# Fitting a helical minibinder to a Pseudomonas OmpR/PhoB-type domain protein

The chemical problem at this site is how to cover exposed hydrocarbon without stranding the charges around it. The target, an OmpR/PhoB-type domain-containing protein from Pseudomonas, presents helices rich in leucine and phenylalanine, interspersed with arginines and glutamates and bordered by loops. The binder has 91 residues and three helices. Every structure and effect described here comes from computer prediction rather than measurement.

Target sequence: MVKPFQFEELEARLNALLRRSSGFIQSTITAGPLLLDLNRKHAALGEQPLALTAYEYRILEYLMLHHQQVVPKERLMEQLYPDDDERDPNVIEVLVGRLRRKLDSSVAFKPIETVRGMGYLFNERCT

Starting binder: SSLPDRLREKLREIRRVIREGFPSNAELIREFKELRDAFRQYYEQKKREMERYGHSPEGRRYYREVLRLIKRIIVALDRLIDQMEFAYANQ

Predicted starting complex, target first:
């Protein structure tokens, strides 16, 4: 397949630019007991690593980067399934449910709210 | 000139800005947003081309693959921009 302008080369150049600006970008995000490692794409609650799938991690990361803002389900669809115009958006509800179950285990820490008719809210301050 | 050449020129400009020292973090964010916007324009251009010229199964497959790749780049840029904006707000 002929690619229009060498997407692999462009991706490599973008990644190199990202690494050069890494002193500007944080490596972790924290919200109470929750720690997100942006480089390893890993999450932990207290000292306990969370076993997140790639899609669950992407939802958590996106919501934390947009903490205290309501994120429409459609926005999450665009981030997770950018090349799939026909996928049922209900997949987001399933993934958020699984993510909540992993976050809400043994602590009264329930950072993800559903705002009926609008979307999802990470209702904890992230730093 | 073609859109890929314009995109290459934009990447060269971003690299120059980074090499010569950041004028500001806000300016770097702006440059990356402009690059994302250029890819969004390219996406819409290819989508219109597919609607006009992509009638064969081979043509539609070609355009769908191009659109998929452009969309992946846009999402990658969104993620980078989100991280930069998050870090900037926390300074």
């Amino acid at each position: 397949m002929v690619k229009p302008f060498q997407f692999e080369e462009l991706e490599a150049r973008l990644n190199a630019l990202l690494r050069r600006s890494s002193g500007f970008i944080q490596s972790t995000i924290t919200a109470g007991p929750l720690l997100l490692d942006l480089n390893r794409k890993h999450a932990a609650l207290g000292e306990q690593p969370l076993a997140l799938t790639a899609y669950e991690y992407r939802i958590l990361e996106y919501l934390m980067l947009h903490h205290q803002q309501v994120v429409p389900k459609e926005r999450l669809m665009e981030q997770l399934y950018p090349d799939d115009d026909e996928r049922d958006p209900n997949v987001i509800e399933v993934l958020v449910g699984r993510l909540r179950r992993k976050l809400d285990s043994s602590v009264a820490f329930k950072p993800i709210e559903t705002v009926r008719g609008m979307g999802y809210l990470f209702n904890e301050r992230c730093t | 000139s073609s859109l890929p050449d314009r995109l290459r020129e934009k990447l060269r400009e971003i690299r120059r800005v980074i090499r010569e020292g950041f004028p500001s973090n806000a300016e770097l964010i702006r440059e990356f947003k402009e690059l994302r916007d250029a890819f969004r324009q390219y996406y819409e251009q290819k989508k219109r081309e597919m609607e006009r010229y992509g009638h064969s199964p081979e043509g539609r497959r070609y355009y769908r693959e191009v659109l998929r790749l452009i969309k992946r780049i846009i999402v990658a840029l969104d993620r980078l921009i989100d991280q930069m904006e998050f870090a900037y707000a926390n300074q």

All replacements are in the binder. Each round is compared with the baseline, the best design up to that point.

## 1. R15N + E65D + D82P

In the starting design, R15 on helix 1 sits near the target's like-charged R13 and R20. On helix 3, E65 touches target M1, while D82 lies against target L65 and hydrogen-bonds to target H66.

The variant ranks worse. It binds in a different modelled pose, with N15 and D65 making no lasting contact. The proline keeps both neighbors but loses the hydrogen bond, and it may also distort the helix.

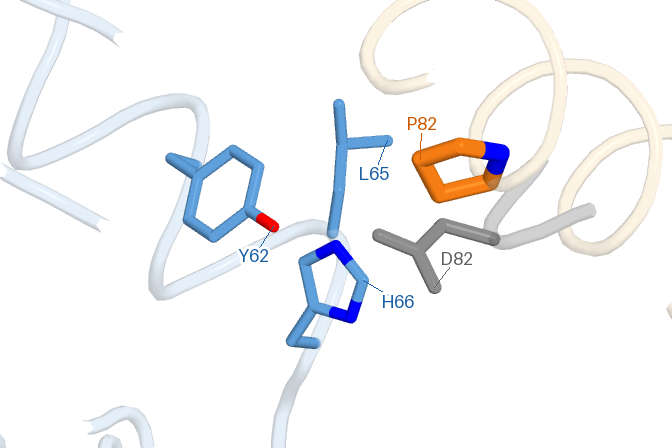
D82P beside target Y62, L65 and H66, with the old side chain in gray, the new one in orange and target residues in blue. Throughout, dashed lines are the polar contacts of just the one model drawn; some don't hold up in repeat predictions, and the text doesn't count them.

## 2. I18F + Q83L

I18 on helix 1 rests against target L17 and R20, and Q83 on helix 3 against target I25, L38 and L65.

This pair ranks better and becomes the baseline. In a shifted pose, F18 reaches target L10, R13 and L17, and L83 stays with target I25 and L65. A larger nonpolar surface and one less amide among aliphatic neighbors are both plausible benefits, though they cannot be separated.

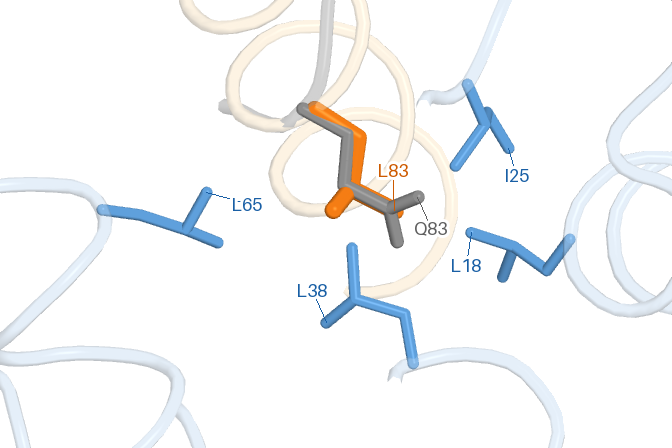
Q83L among target L18, I25, L38 and L65.

## 3. K71Q + R79Y + L83I

All three lie on helix 3. K71 touches target P82, and L83 meets target I25 and L65. R79 contacts target L18 and forms a salt bridge with target E61, close to the positive K41 and R58.

Predicted binding is weaker. Y79 hydrogen-bonds to target K41 and E61, but I83 loses target I25, Q71 only grazes target D83, and the pose moves. The new hydrogen bonds may not repay the lost ion pair and packing.

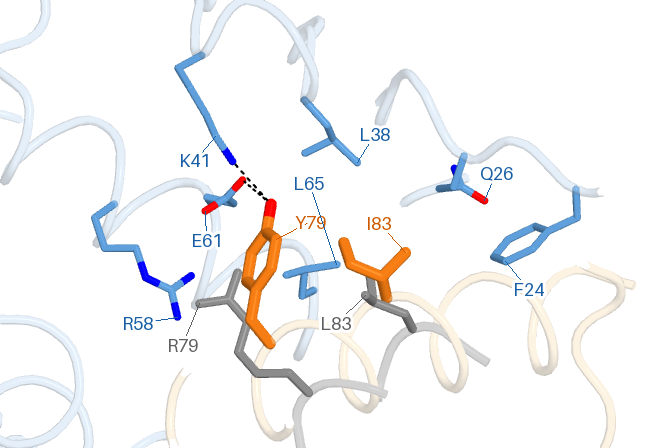
R79Y and L83I with target F24, Q26, L38, K41, R58, E61 and L65.

## 4. K71Y + R79Q + A87E

K71 again starts against target P82, and R79 paired with target E61. A87, late in helix 3, just brushes target Q26.

The design ranks far lower. No reliable pose emerges, so contacts cannot explain the result, although removing two positive charges and adding a negative one could matter.

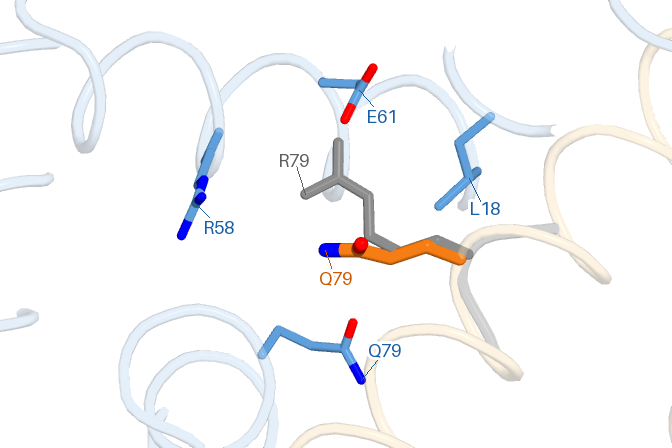
R79Q laid onto the earlier design's pose, near target L18, R58, E61 and Q79.

## 5. R15L + F39R + D82Y

In this baseline R15 hydrogen-bonds to target Q6, and D82 to target H66. F39 on helix 2 covers target F7 and L10.

These replacements are predicted to diminish binding sharply. The pose shifts, L15 settles against target L17, and Y82 touches target H66 without a hydrogen bond. R39 scarcely reaches target F7; a charge beside that nonpolar patch is one possible cost.

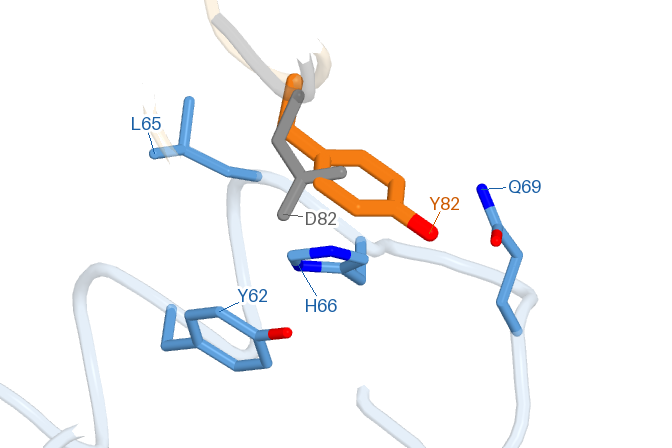
D82Y near target Y62, L65, H66 and Q69.

## 6. Y42L + R64E + L69D

Y42 on helix 2 leans on target F7. On helix 3, R64 grazes target E86, and L69 lies across target F7 and E8.

The variant underperforms badly in silico. L42 finds target F5, F7 and L10 in a shifted pose, but E64 and D69 hold no stable contact. Both put carboxylates where the target has glutamates, so repulsion is a likely contributor.

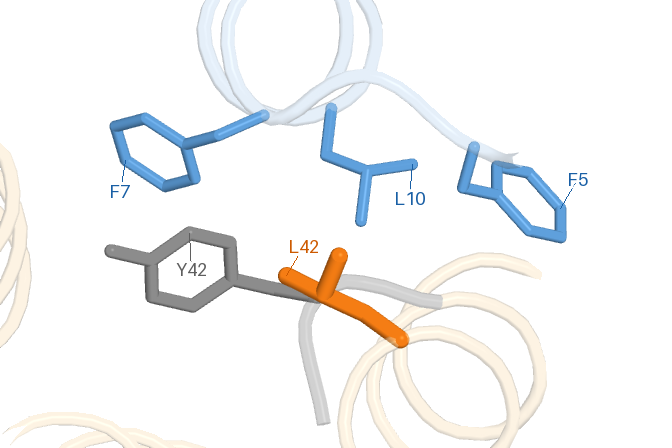
Y42L with target F5, F7 and L10, the old binder laid onto the new pose.

## 7. L69K + Y88F

L69 contacts target F7 and E8, whereas Y88, near the end of helix 3, has no regular partner.

The pair ranks lower. K69 gains a salt bridge to target E8 but leaves target F7, and F88 merely skims target F24. Together with round 6, this suggests that covering the aromatic ring matters more at position 69 than complementing the nearby charge.

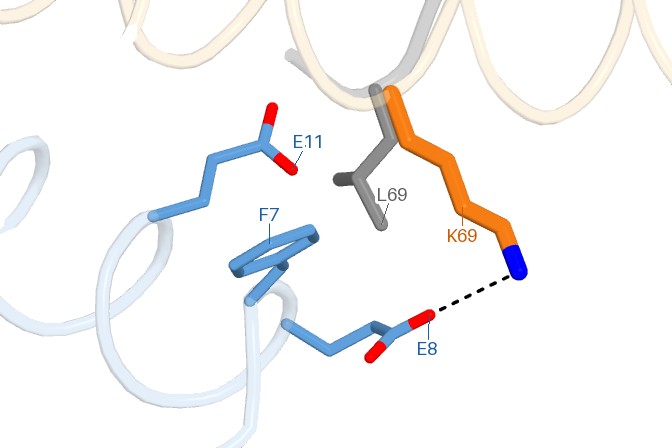
L69K beside target F7, E8 and E11.

## 8. S1N + A87V

S1, at the binder's N-terminus, touches target M1, and A87 is at the fringe of target Q26.

Predicted binding weakens. N1 makes only glancing contact with target M1 and V2. V87 gains packing against target I25 and Q26, while binder F86 loses target H67. Valine's poor helix propensity may offset its added contact.

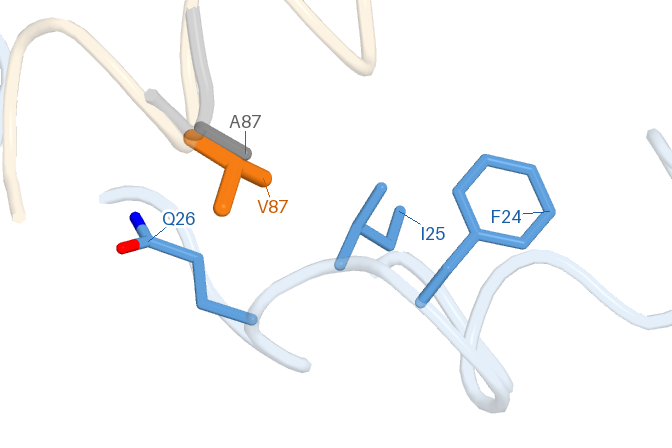
A87V next to target F24, I25 and Q26.

## 9. I73V + L77Y

These residues sit a turn apart on helix 3, I73 against target F7, L10 and E11, and L77 against target L14.

The result ranks worse. V73 retains only target F7, while Y77 keeps target L14 and hydrogen-bonds to the backbone of target E11. The pose shifts, perhaps to accommodate the bulkier tyrosine.

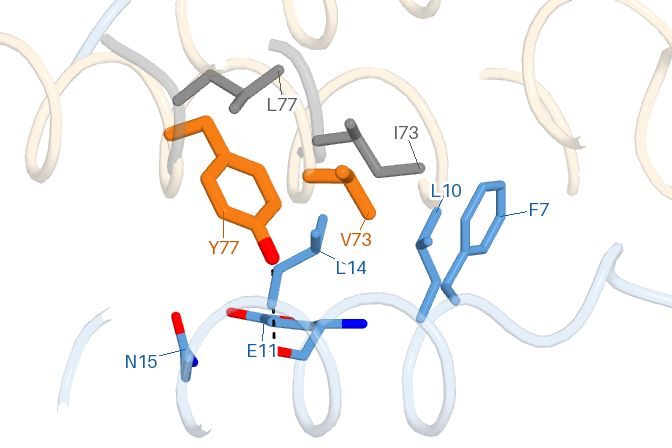
I73V and L77Y with target F7, L10, E11, L14 and N15.

## 10. I73V + R79E + Y88T

I73 spans target F7, L10 and E11, R79 pairs with target E61, and Y88 has no persistent contact.

Predicted binding is much weaker. The pose moves, V73 again holds only target F7, and T88 hardly reaches target F24. E79 now faces target E61, turning attraction into repulsion, which is the likeliest liability. All three variants lacking R79 have fallen behind, though each carries other replacements.

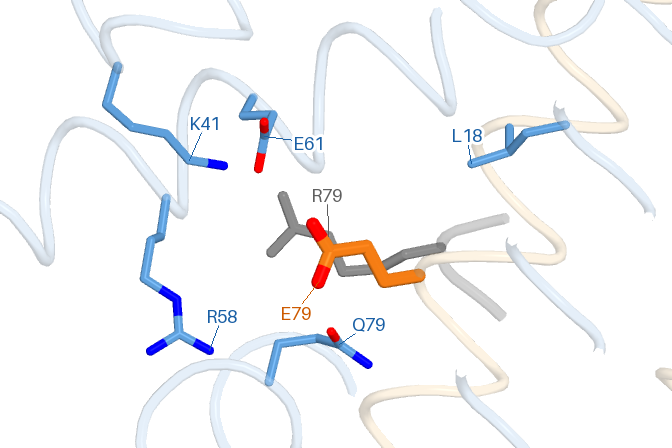
R79E among target L18, K41, R58, E61 and Q79.

## 11. L7I + R15E + L80N

On helix 1, L7 brushes target F7 and R15 hydrogen-bonds to target Q6. L80 on helix 3 sits against target L14, L17 and L18.

The combination outperforms the baseline in silico and replaces it. In a shifted pose, E15 forms a salt bridge with target R13 and lies against target L17. N80 keeps target L18 and hydrogen-bonds to target S21, while I7 stays peripheral. Both polar replacements find matching partners, which may explain why giving up a well-packed leucine is affordable.

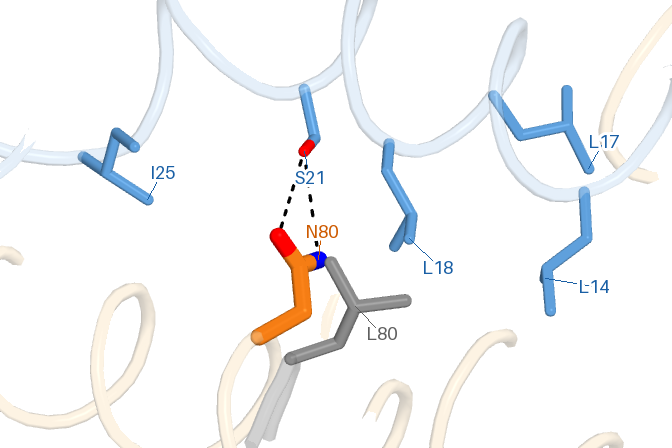
L80N with target L14, L17, L18, S21 and I25.

## 12. V66M + I70F + F86L

V66 and I70 on helix 3 both touch target F7. Farther along, F86 nestles among target Q26, I29, L65, H67, C126 and T127.

The ranking is essentially unchanged, and the baseline stays. M66 loses steady contact, F70 only grazes target F7, and L86 gives up target H67 and C126. Small gains elsewhere, such as binder L3 meeting target L10, may compensate.

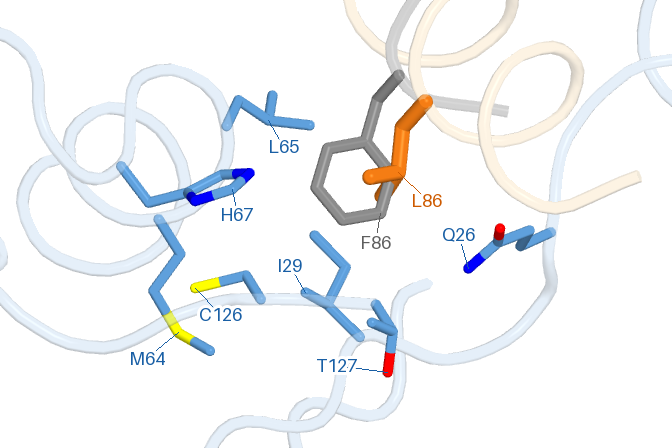
F86L among target Q26, I29, M64, L65, H67, C126 and T127.

## 13. F22P + N25L + M84L

F22, in the loop after helix 1, has no stable target contact. N25 on helix 2 skims target F24, and M84 on helix 3 touches target F24 and I25.

This set is predicted to boost binding and is carried forward. L25 now packs against target F24, L84 holds target I25, and binder D78 gains a hydrogen bond to target Q79. Leucine plausibly suits the exposed ring better than asparagine does. P22 makes no lasting contact, but might stiffen the loop.

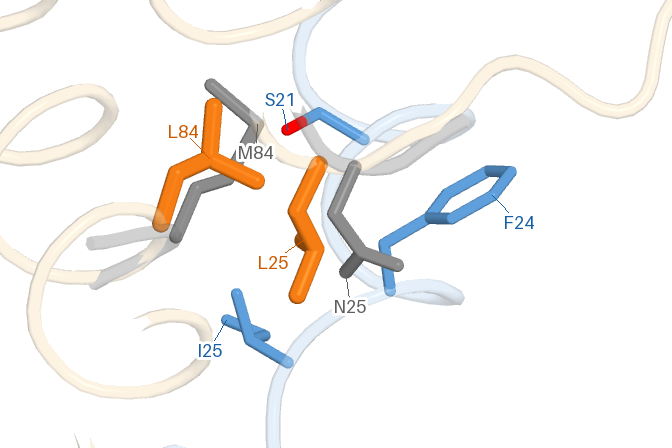
M84L and N25L near target S21, F24 and I25.

## 14. I73V + L83K

I73 now contacts target F7 and L14, and L83 contacts target I25, L38 and L65.

The variant ranks about level, leaving the baseline in place. V73 keeps both partners, and K83 keeps target I25 and L65, presumably through its aliphatic stem. Valine is therefore tolerable at 73 in this setting. Binder R79 loses its salt bridge to target E61, so that ion pair seems not to be indispensable.

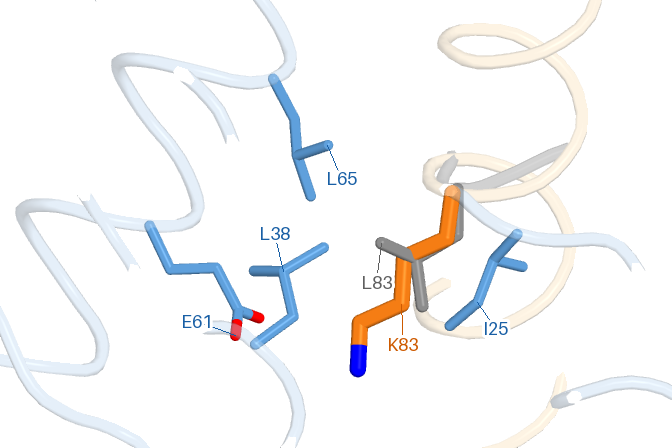
L83K with target I25, L38, E61 and L65.

## 15. F39N + L83H + A87S

F39 by now only brushes target L10. L83 lies among target I25, L38 and L65, and A87 lightly touches target F24, I25 and Q26.

Predicted binding hardly changes, and the baseline holds. N39 has no steady partner. H83 preserves the leucine's contacts and hydrogen-bonds to target E61, while S87 bonds to the backbone of target Q26. These bonds may simply repay the cost of shedding water.

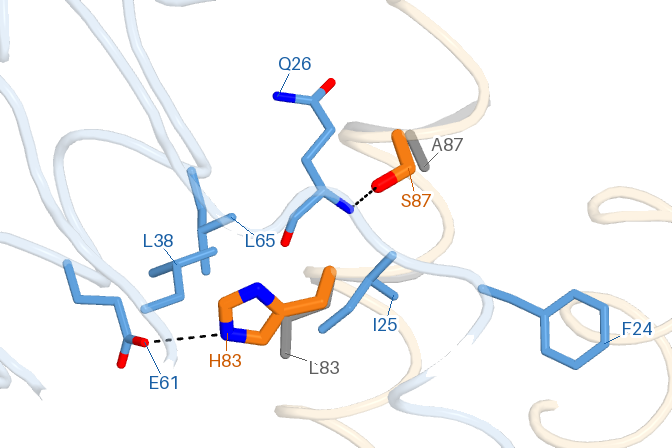
L83H and A87S with target F24, I25, Q26, L38, E61 and L65.

## 16. R8S + L84S

R8 on helix 1 makes slight contact with target Q6 and R13, and L84 rests on target I25.

The double serine ranks lower. S8 remains marginal, and S84 scarcely reaches target I25. Lost nonpolar cover there is a reasonable explanation, as is the disappearance of binder D78's hydrogen bond, though the two preceding rounds lose that bond without penalty.

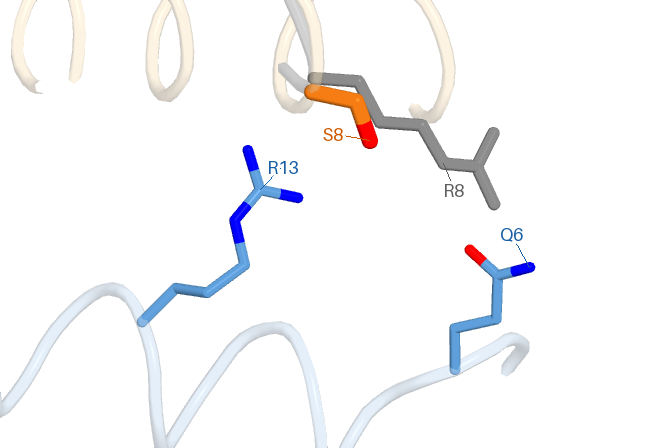
R8S near target Q6 and R13.

## 17. E15L + L84I + N90F

E15 pairs with target R13 and touches target L17, while L84 contacts target I25. N90, at the end of helix 3, grazes target Q26, C126 and T127.

The design ranks far worse. L15 keeps target L17, I84 keeps target I25, and F90 lies against target T127. The clearest loss is the salt bridge, suggesting that hydrocarbon alone is insufficient at position 15, though the other replacements may contribute.

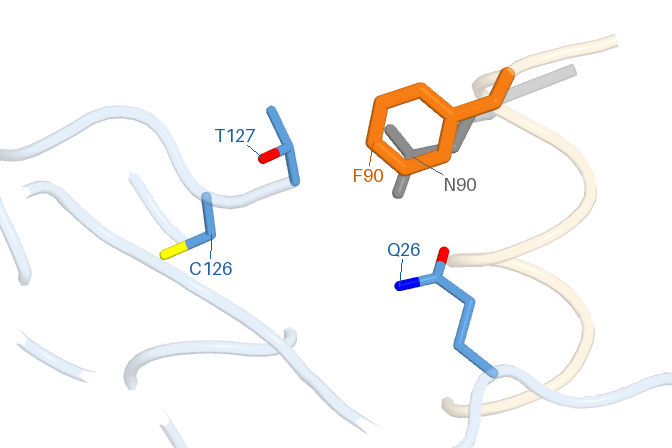
N90F beside target Q26, C126 and T127.

## The resulting design

The best design is that of round 13, which carries I18F + Q83L, L7I + R15E + L80N and F22P + N25L + M84L. It ranks far better than the start, and its interface is predicted with confidence.

Final binder: SSLPDRIREKLREIERVFREGPPSLAELIREFKELRDAFRQYYEQKKREMERYGHSPEGRRYYREVLRLIKRIIVALDRNIDLLEFAYANQ

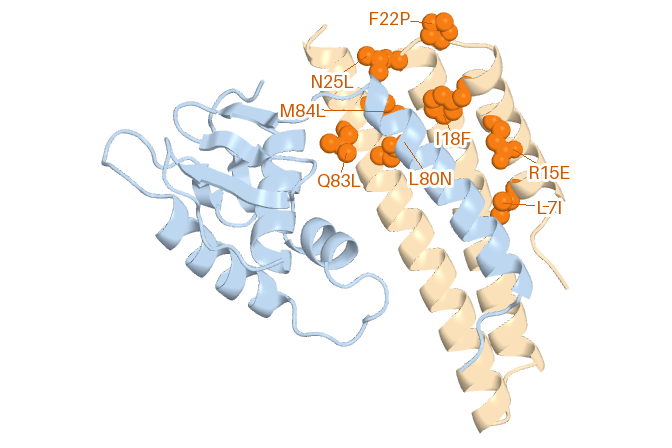
The whole final complex, with the target pale blue, the binder pale orange and side chains that differ from the start as orange spheres.

## What this target wants

The predictions favor a continuous nonpolar face with well-matched polar residues, although no replacement was tested alone. Binder Y42, V66, L69, I70 and I73 gather around target F7, and L77 covers target L14. Binder F18 spans target L17 through F24, L25 adds cover on target F24, and L83 and L84 meet target I25. Position 83 also accepts lysine or histidine, which keep that contact, and leucine can stand in for F86 in the pocket around target I29 and L65.

The favored polar partners are an acid at 15 for target R13, asparagine at 80 for target S21, arginine at 79 near target E61, and aspartate at 82 for target H66. Binder R68 and R72 also pair with target D83, but neither was varied.

The predictions argue against a charge at 69, an acid at 79, proline or tyrosine at 82, leucine at 15, and serine at 84. An extra hydrogen bond or salt bridge is no guarantee of stronger predicted binding, especially when it costs existing packing.